Substitutions in a nanobody against an LLM class flavin-dependent oxidoreductase

A phenylalanine on a strand is the only aromatic residue at this site on an LLM class flavin-dependent oxidoreductase from Actinomycetes. The rest of the site is largely helical and mixes acidic, basic and small side chains with leucines. All structures and binding effects here are computed, and none is measured.

Target sequence: MTPGTVLDAVRAYREAFRPSEVLSEPYVLVSADVVVAADDETARRLASPYGRWVLSIRSGHGAIPFPSPDEAAAHRWTDQERELVADRVSTQFAGVPEAVAEKLGALRRATDADELLITTITHRHADRVRSYELLARAWEKQDW

Starting nanobody: EVQLVESGGGLVQAGGSLRLSCVASGIIVKLSLMAWYRQPPGNERDWVATIWGSLIKYADSVKGRFTVSRDNAKNTLYLQMNSLEPEDTATYYCWDLKSDIWGQGTLVTVSS

Computed backbone of the complex, before any changes:
Amino acid sequence: MTPGTVLDAVRAYREAFRPSEVLSEPYVLVSADVVVAADDETARRLASPYGRWVLSIRSGHGAIPFPSPDEAAAHRWTDQERELVADRVSTQFAGVPEAVAEKLGALRRATDADELLITTITHRHADRVRSYELLARAWEKQDW
Amino acid sequence: EVQLVESGGGLVQAGGSLRLSCVASGIIVKLSLMAWYRQPPGNERDWVATIWGSLIKYADSVKGRFTVSRDNAKNTLYLQMNSLEPEDTATYYCWDLKSDIWGQGTLVTVSS
């Protein structure tokens, strides 16, 4: 379940929001799962286990630890499994910092979001930290 | 691998209507954040509308006149344009956020 889910979260928040004397409009939070690396090939590799990890969550056996790229590549996919995770995989962004920041800017504009919540998951913690660091530097250079 | 093909443009008199189509392959329109843009002659590309699931947003200049919709069975995005004005003359493009792929565009000319 979920995010297709970035859409679903935005919709649910807007529908539950009720204006008050303090806020006259809903606060729109949009989340995006990203992986940033110094080059596109590295980013794609670091992001590659995402579908396998989502599959573990949706298969009812509880989430596995986020696999390494090699571990994830060993999984033999059925068409049914691909369909089960397609919404999350199709909405993940991976790439070099400038490209991901540009897509997040486009996402913000297209959704009129008040806040973007950026999430990253990778097999190694150091890669996750580096992804946030690279993105933060590119984000600061953007004219929002 | 991702391909977007617009059609439905043409010459129409002011006040008229046109429906543009964007047939997609390599992506699933239902799951995608997609948008319509337009490029008036001699000008830069301007945003027109976005659709993403149930989220639909329009530029102020087209609100109330243009409607975005999709047909999931045909994997096709539509732009219904009503009450057209000469200022709507442009090449219209569909775009997919994730792939950053644009169609080749379809020309709409609105005569007075």

Numbering is sequential along each chain, with no antibody scheme applied. Each mutant is built on the working design, the best so far, and compared with it.

The first substitution is L31F, in CDR1, where the leucine rests against target A86 and D87. The complex with this mutant is predicted to bind more tightly than the starting one. The phenylalanine keeps the same partners, and binder K98 gains contact with target F93. A broad ring may cover this helix surface better. L31F is carried forward.

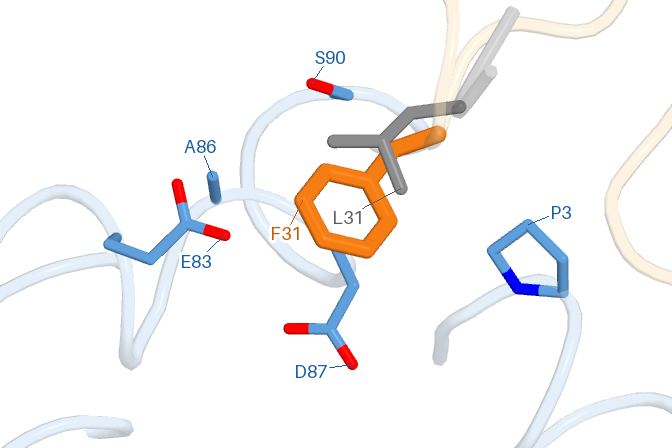
L31F near target E83, A86 and D87, with the old side chain gray, the new one orange and target residues blue. Only one of the repeated predictions is pictured each time, with dashes for its possible hydrogen bonds; only those that persist from model to model count as bonds in the text.

F31M replaces that ring on target A86 and D87 with a flexible chain. Predicted binding goes down sharply. The mutant cannot be placed reliably on the target, perhaps because methionine alone anchors this loop less firmly.

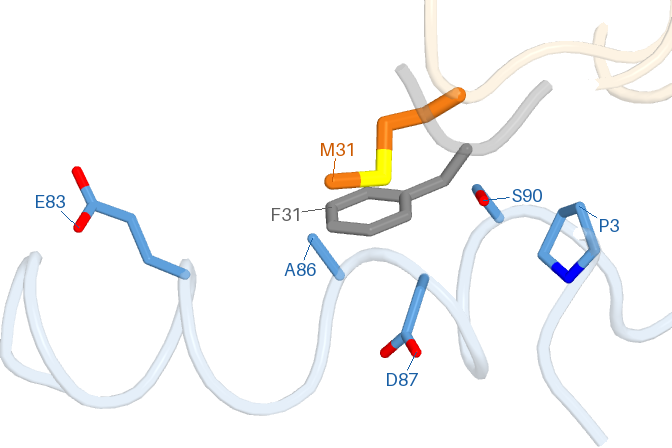
F31M near target E83, A86 and D87.

L33Q alters a CDR1 leucine that touches target A110. With L33Q, modelled binding weakens greatly. No dependable binding mode emerges, and a polar amide is probably a poor partner for the alanine methyl group.

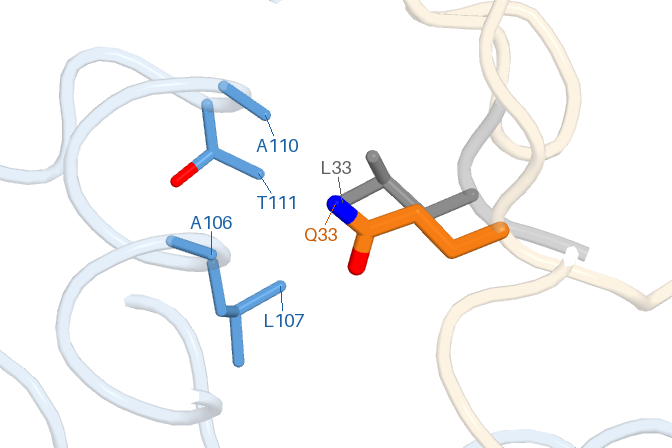
L33Q near target A106, L107, A110 and T111.

L55N/I56K/L97Y spans two loops. In CDR2, L55 touches target T111 and I56 has no lasting contact, while L97 in CDR3 lies against target F93, K103 and L107. The resulting complex is predicted to bind far more tightly than the working design. N55 only grazes target D87, and K56 stays clear. Y97 meets target T91, K103 and L107, hydrogen bonding to K103 through both its backbone and its side chain. The nanobody shifts, moving F31 onto target R82 and E83 and bringing its K30 against E83. The tyrosine's polar tip may help, but this mutant cannot separate the substitutions. All three are kept.

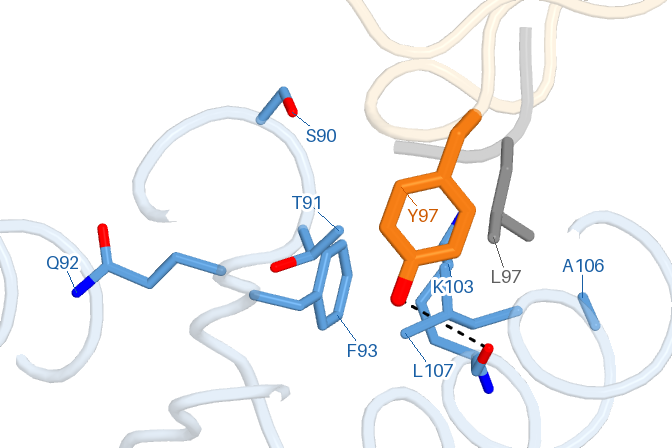
L97Y near target T91, F93, K103 and L107.

T50W enlarges a CDR2 threonine that touches target A110 and hydrogen bonds to its backbone. Computed binding drops steeply. The model finds no convincing arrangement, plausibly because an indole crowds this close approach and removes the bonding hydroxyl.

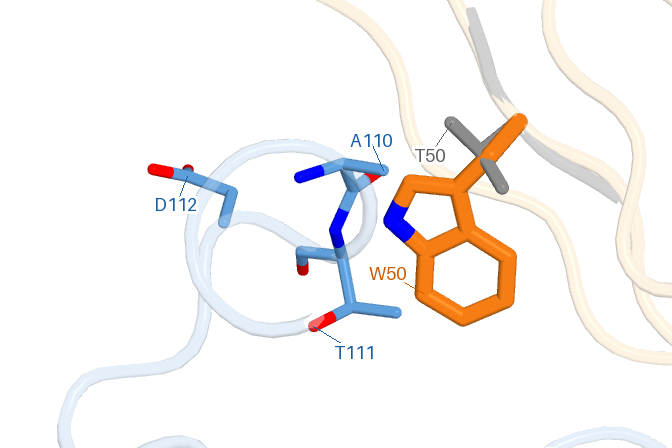
T50W, overlaid on the earlier pose, near target A110, T111 and D112.

G53K adds a long, charged side chain to a CDR2 glycine that skims target D87. With G53K, predicted binding weakens. The lysine finds no stable partner, and the nanobody moves: its K30 leaves target E83, F31 slides toward A86 and D87, and framework W47 loses its hydrogen bond to A110. The lysine seems to disturb the fit without pairing with the nearby acid.

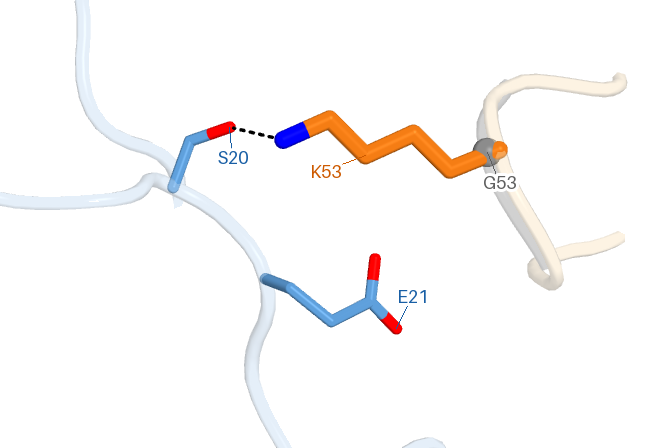
G53K, with the earlier binder overlaid on the new pose, near target S20 and E21.

K57R changes a CDR2 lysine that lies against target V28. This complex is expected to bind more tightly than the working design. The arginine contacts target T111, while binder L33 gains target S90 and binder W52 gains target T91. Since the charge is unchanged, the benefit probably comes from shape. K57R joins the working design.

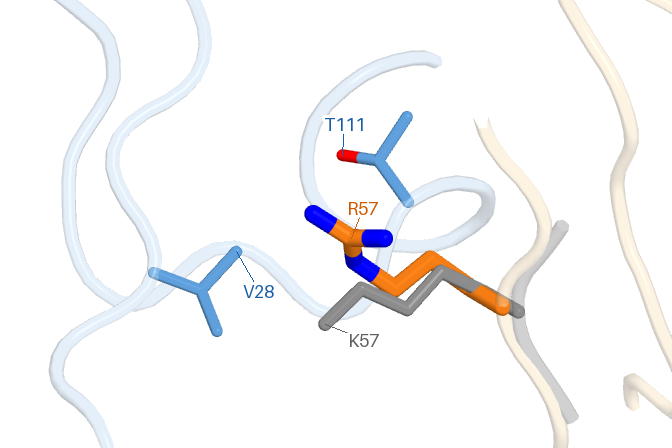
K57R near target V28 and T111.

Y97L restores the original leucine in place of the tyrosine that touches target T91, K103 and L107. Modelled binding goes down. Leucine reaches target F93, A106 and L107 and keeps the backbone hydrogen bond to K103, but cannot make the side-chain one. This single reversal supports a contribution from the tyrosine itself, likely through its ring and hydroxyl together.

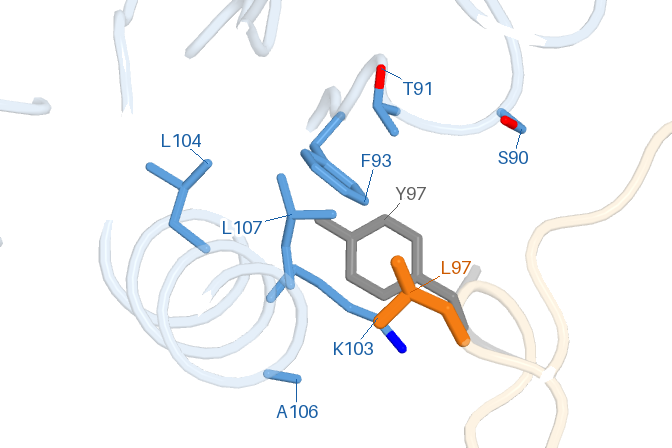
Y97L near target T91, F93, K103 and L107.

F31N puts a small amide where the ring lies along target R82 and E83. With F31N, computed binding weakens markedly. The asparagine touches only target A86, and the salt bridge from binder K30 to target E83 disappears. The ring may help hold its neighbor in position.

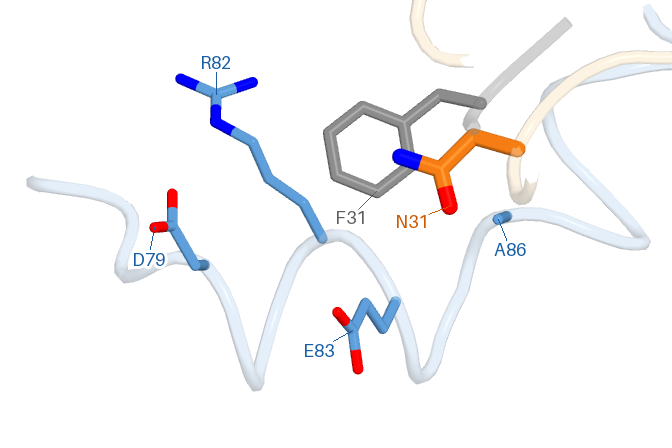
F31N near target R82, E83 and A86.

Y97K exchanges the tyrosine against target T91, K103 and L107 for a lysine. The complex is predicted to bind far less tightly than the working design. Its geometry is too uncertain to assign contacts, but a positive charge probably fits badly between a target leucine and a target lysine.

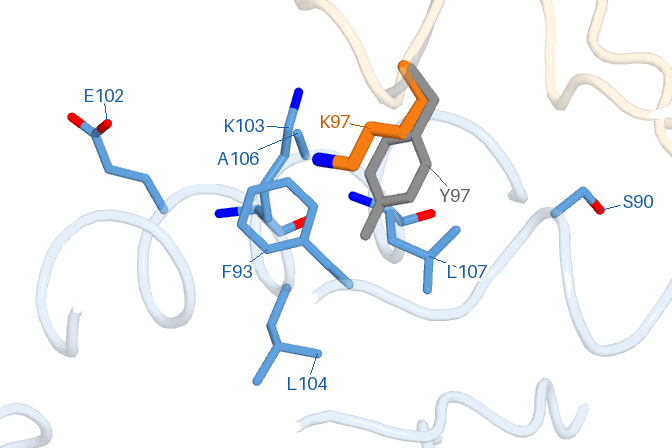
Y97K, overlaid on the earlier pose, near target F93, K103 and L107.

I28F/L33S/G53I changes binder residues that brush target R82, rest on S90 and skim D87, respectively. Expected binding falls a long way. No reliable placement is found. Losing the nonpolar side chain at binder position 33 would echo L33Q, although any of the substitutions could be responsible.

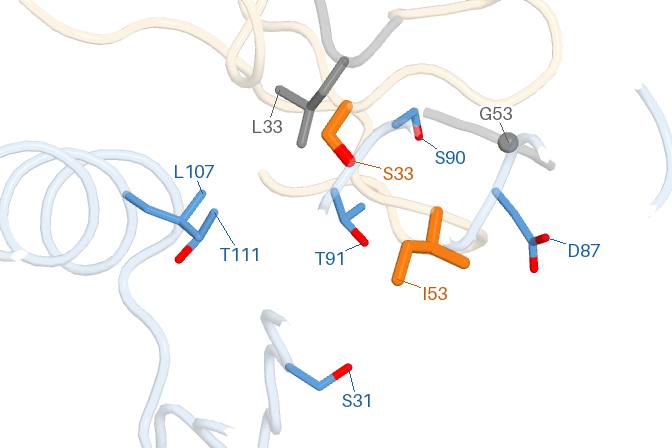
L33S and G53I near target D87, S90 and T91.

F31T places a short, branched side chain at the ring's contact with target R82 and E83. With F31T, predicted binding weakens severely. Like asparagine, threonine reaches only target A86, and binder L33 and W52 also lose contacts. It appears too small to replace the ring.

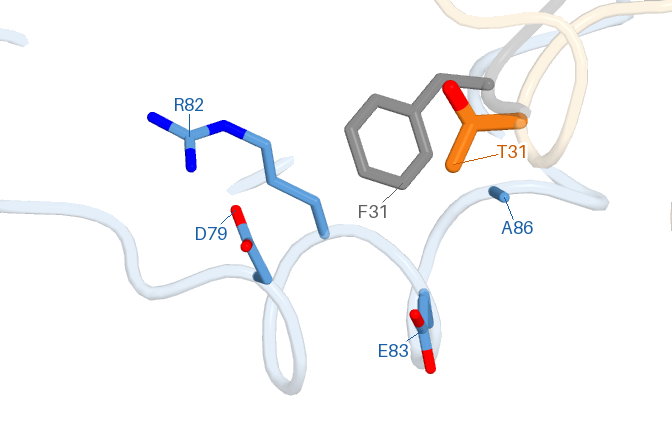
F31T near target R82, E83 and A86.

F31M/M34L/G53I alters the same ring on target R82 and E83, a methionine with no persistent target contact, and the glycine beside target D87. This complex is predicted to bind about as tightly as the working design. M31 spans target R82, E83 and A86, I53 meets A86 and D87, and L34 makes no steady contact. These gains may offset contacts lost by binder L33 and W52. Methionine at position 31 is thus tolerated in this setting, for reasons the combination does not isolate. The working design is unchanged.

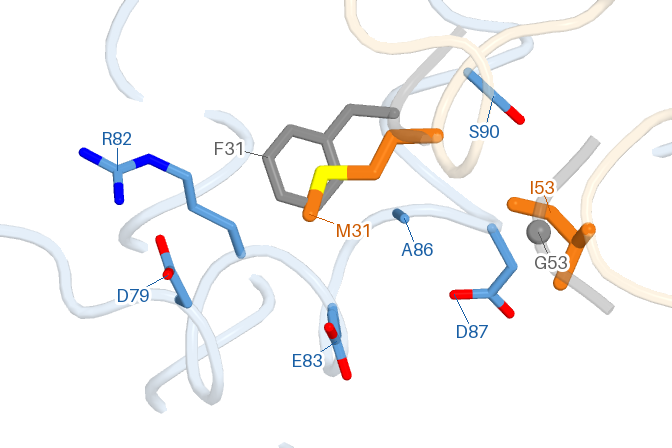
F31M and G53I near target R82, E83, A86 and D87.

K30S/F31E/Y97L replaces the lysine paired with target E83, the ring on R82 and E83, and the tyrosine on T91, K103 and L107. Computed binding goes down. S30 and E31 make only glancing contacts, and L97 again lacks the side-chain hydrogen bond. Y97L is unfavorable by itself, so the cost of the CDR1 changes is unclear.

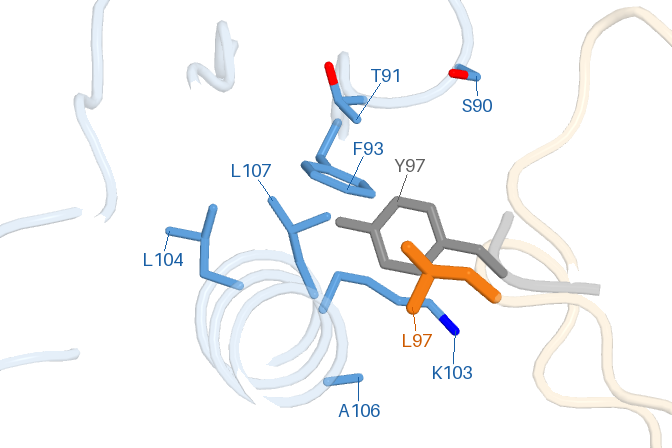
Y97L near target T91, F93, K103 and L107.

F31L/R57S/D100Y changes the ring on target R82 and E83, the arginine on T111, and a CDR3 aspartate that grazes K103. With these substitutions, modelled binding weakens greatly. No trustworthy pose results. Giving up two previously favorable side chains may explain this, but the effect of D100Y is unknown.

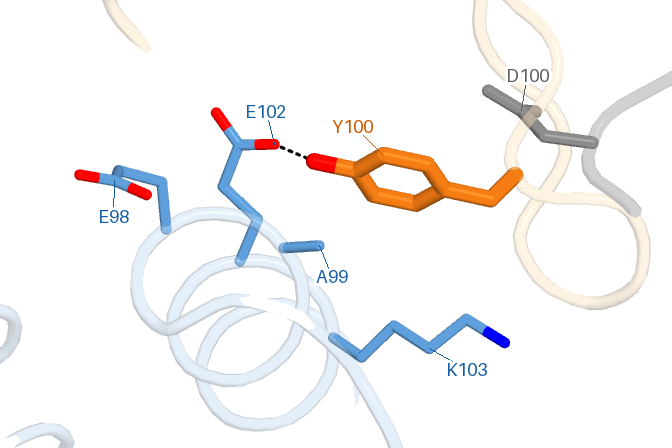
D100Y near target E98, E102 and K103.

The best design overall carries L31F/L55N/I56K/K57R/L97Y. Its interface is modelled with confidence, and it is predicted to bind far better than the starting nanobody.

Final sequence: EVQLVESGGGLVQAGGSLRLSCVASGIIVKFSLMAWYRQPPGNERDWVATIWGSNKRYADSVKGRFTVSRDNAKNTLYLQMNSLEPEDTATYYCWDYKSDIWGQGTLVTVSS

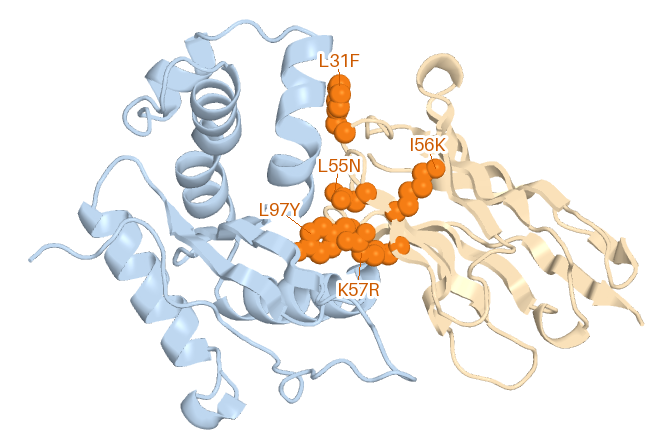
The final complex, with the target pale blue, the binder pale orange and side chains that differ from the start as orange spheres.

The predictions favor aromatic side chains at two binder positions: phenylalanine at 31, along target R82 and E83, and tyrosine at 97, against target L107 and hydrogen bonded to the K103 backbone. They also favor leucine at 33, near target S90, and arginine at 57, on target T111. Binder T50 and W47 hydrogen bond to the target A110 backbone, and binder K30 pairs with target E83. Binder W52 covers target V30, D87, T91 and T111, W95 covers A106 and A110, and K98 bonds to the V89 and Q92 backbones, although these three were not varied. The predictions argue against small polar residues at binder position 31, polar residues at 33, a bulky ring at 50, and lysine at 53 or 97.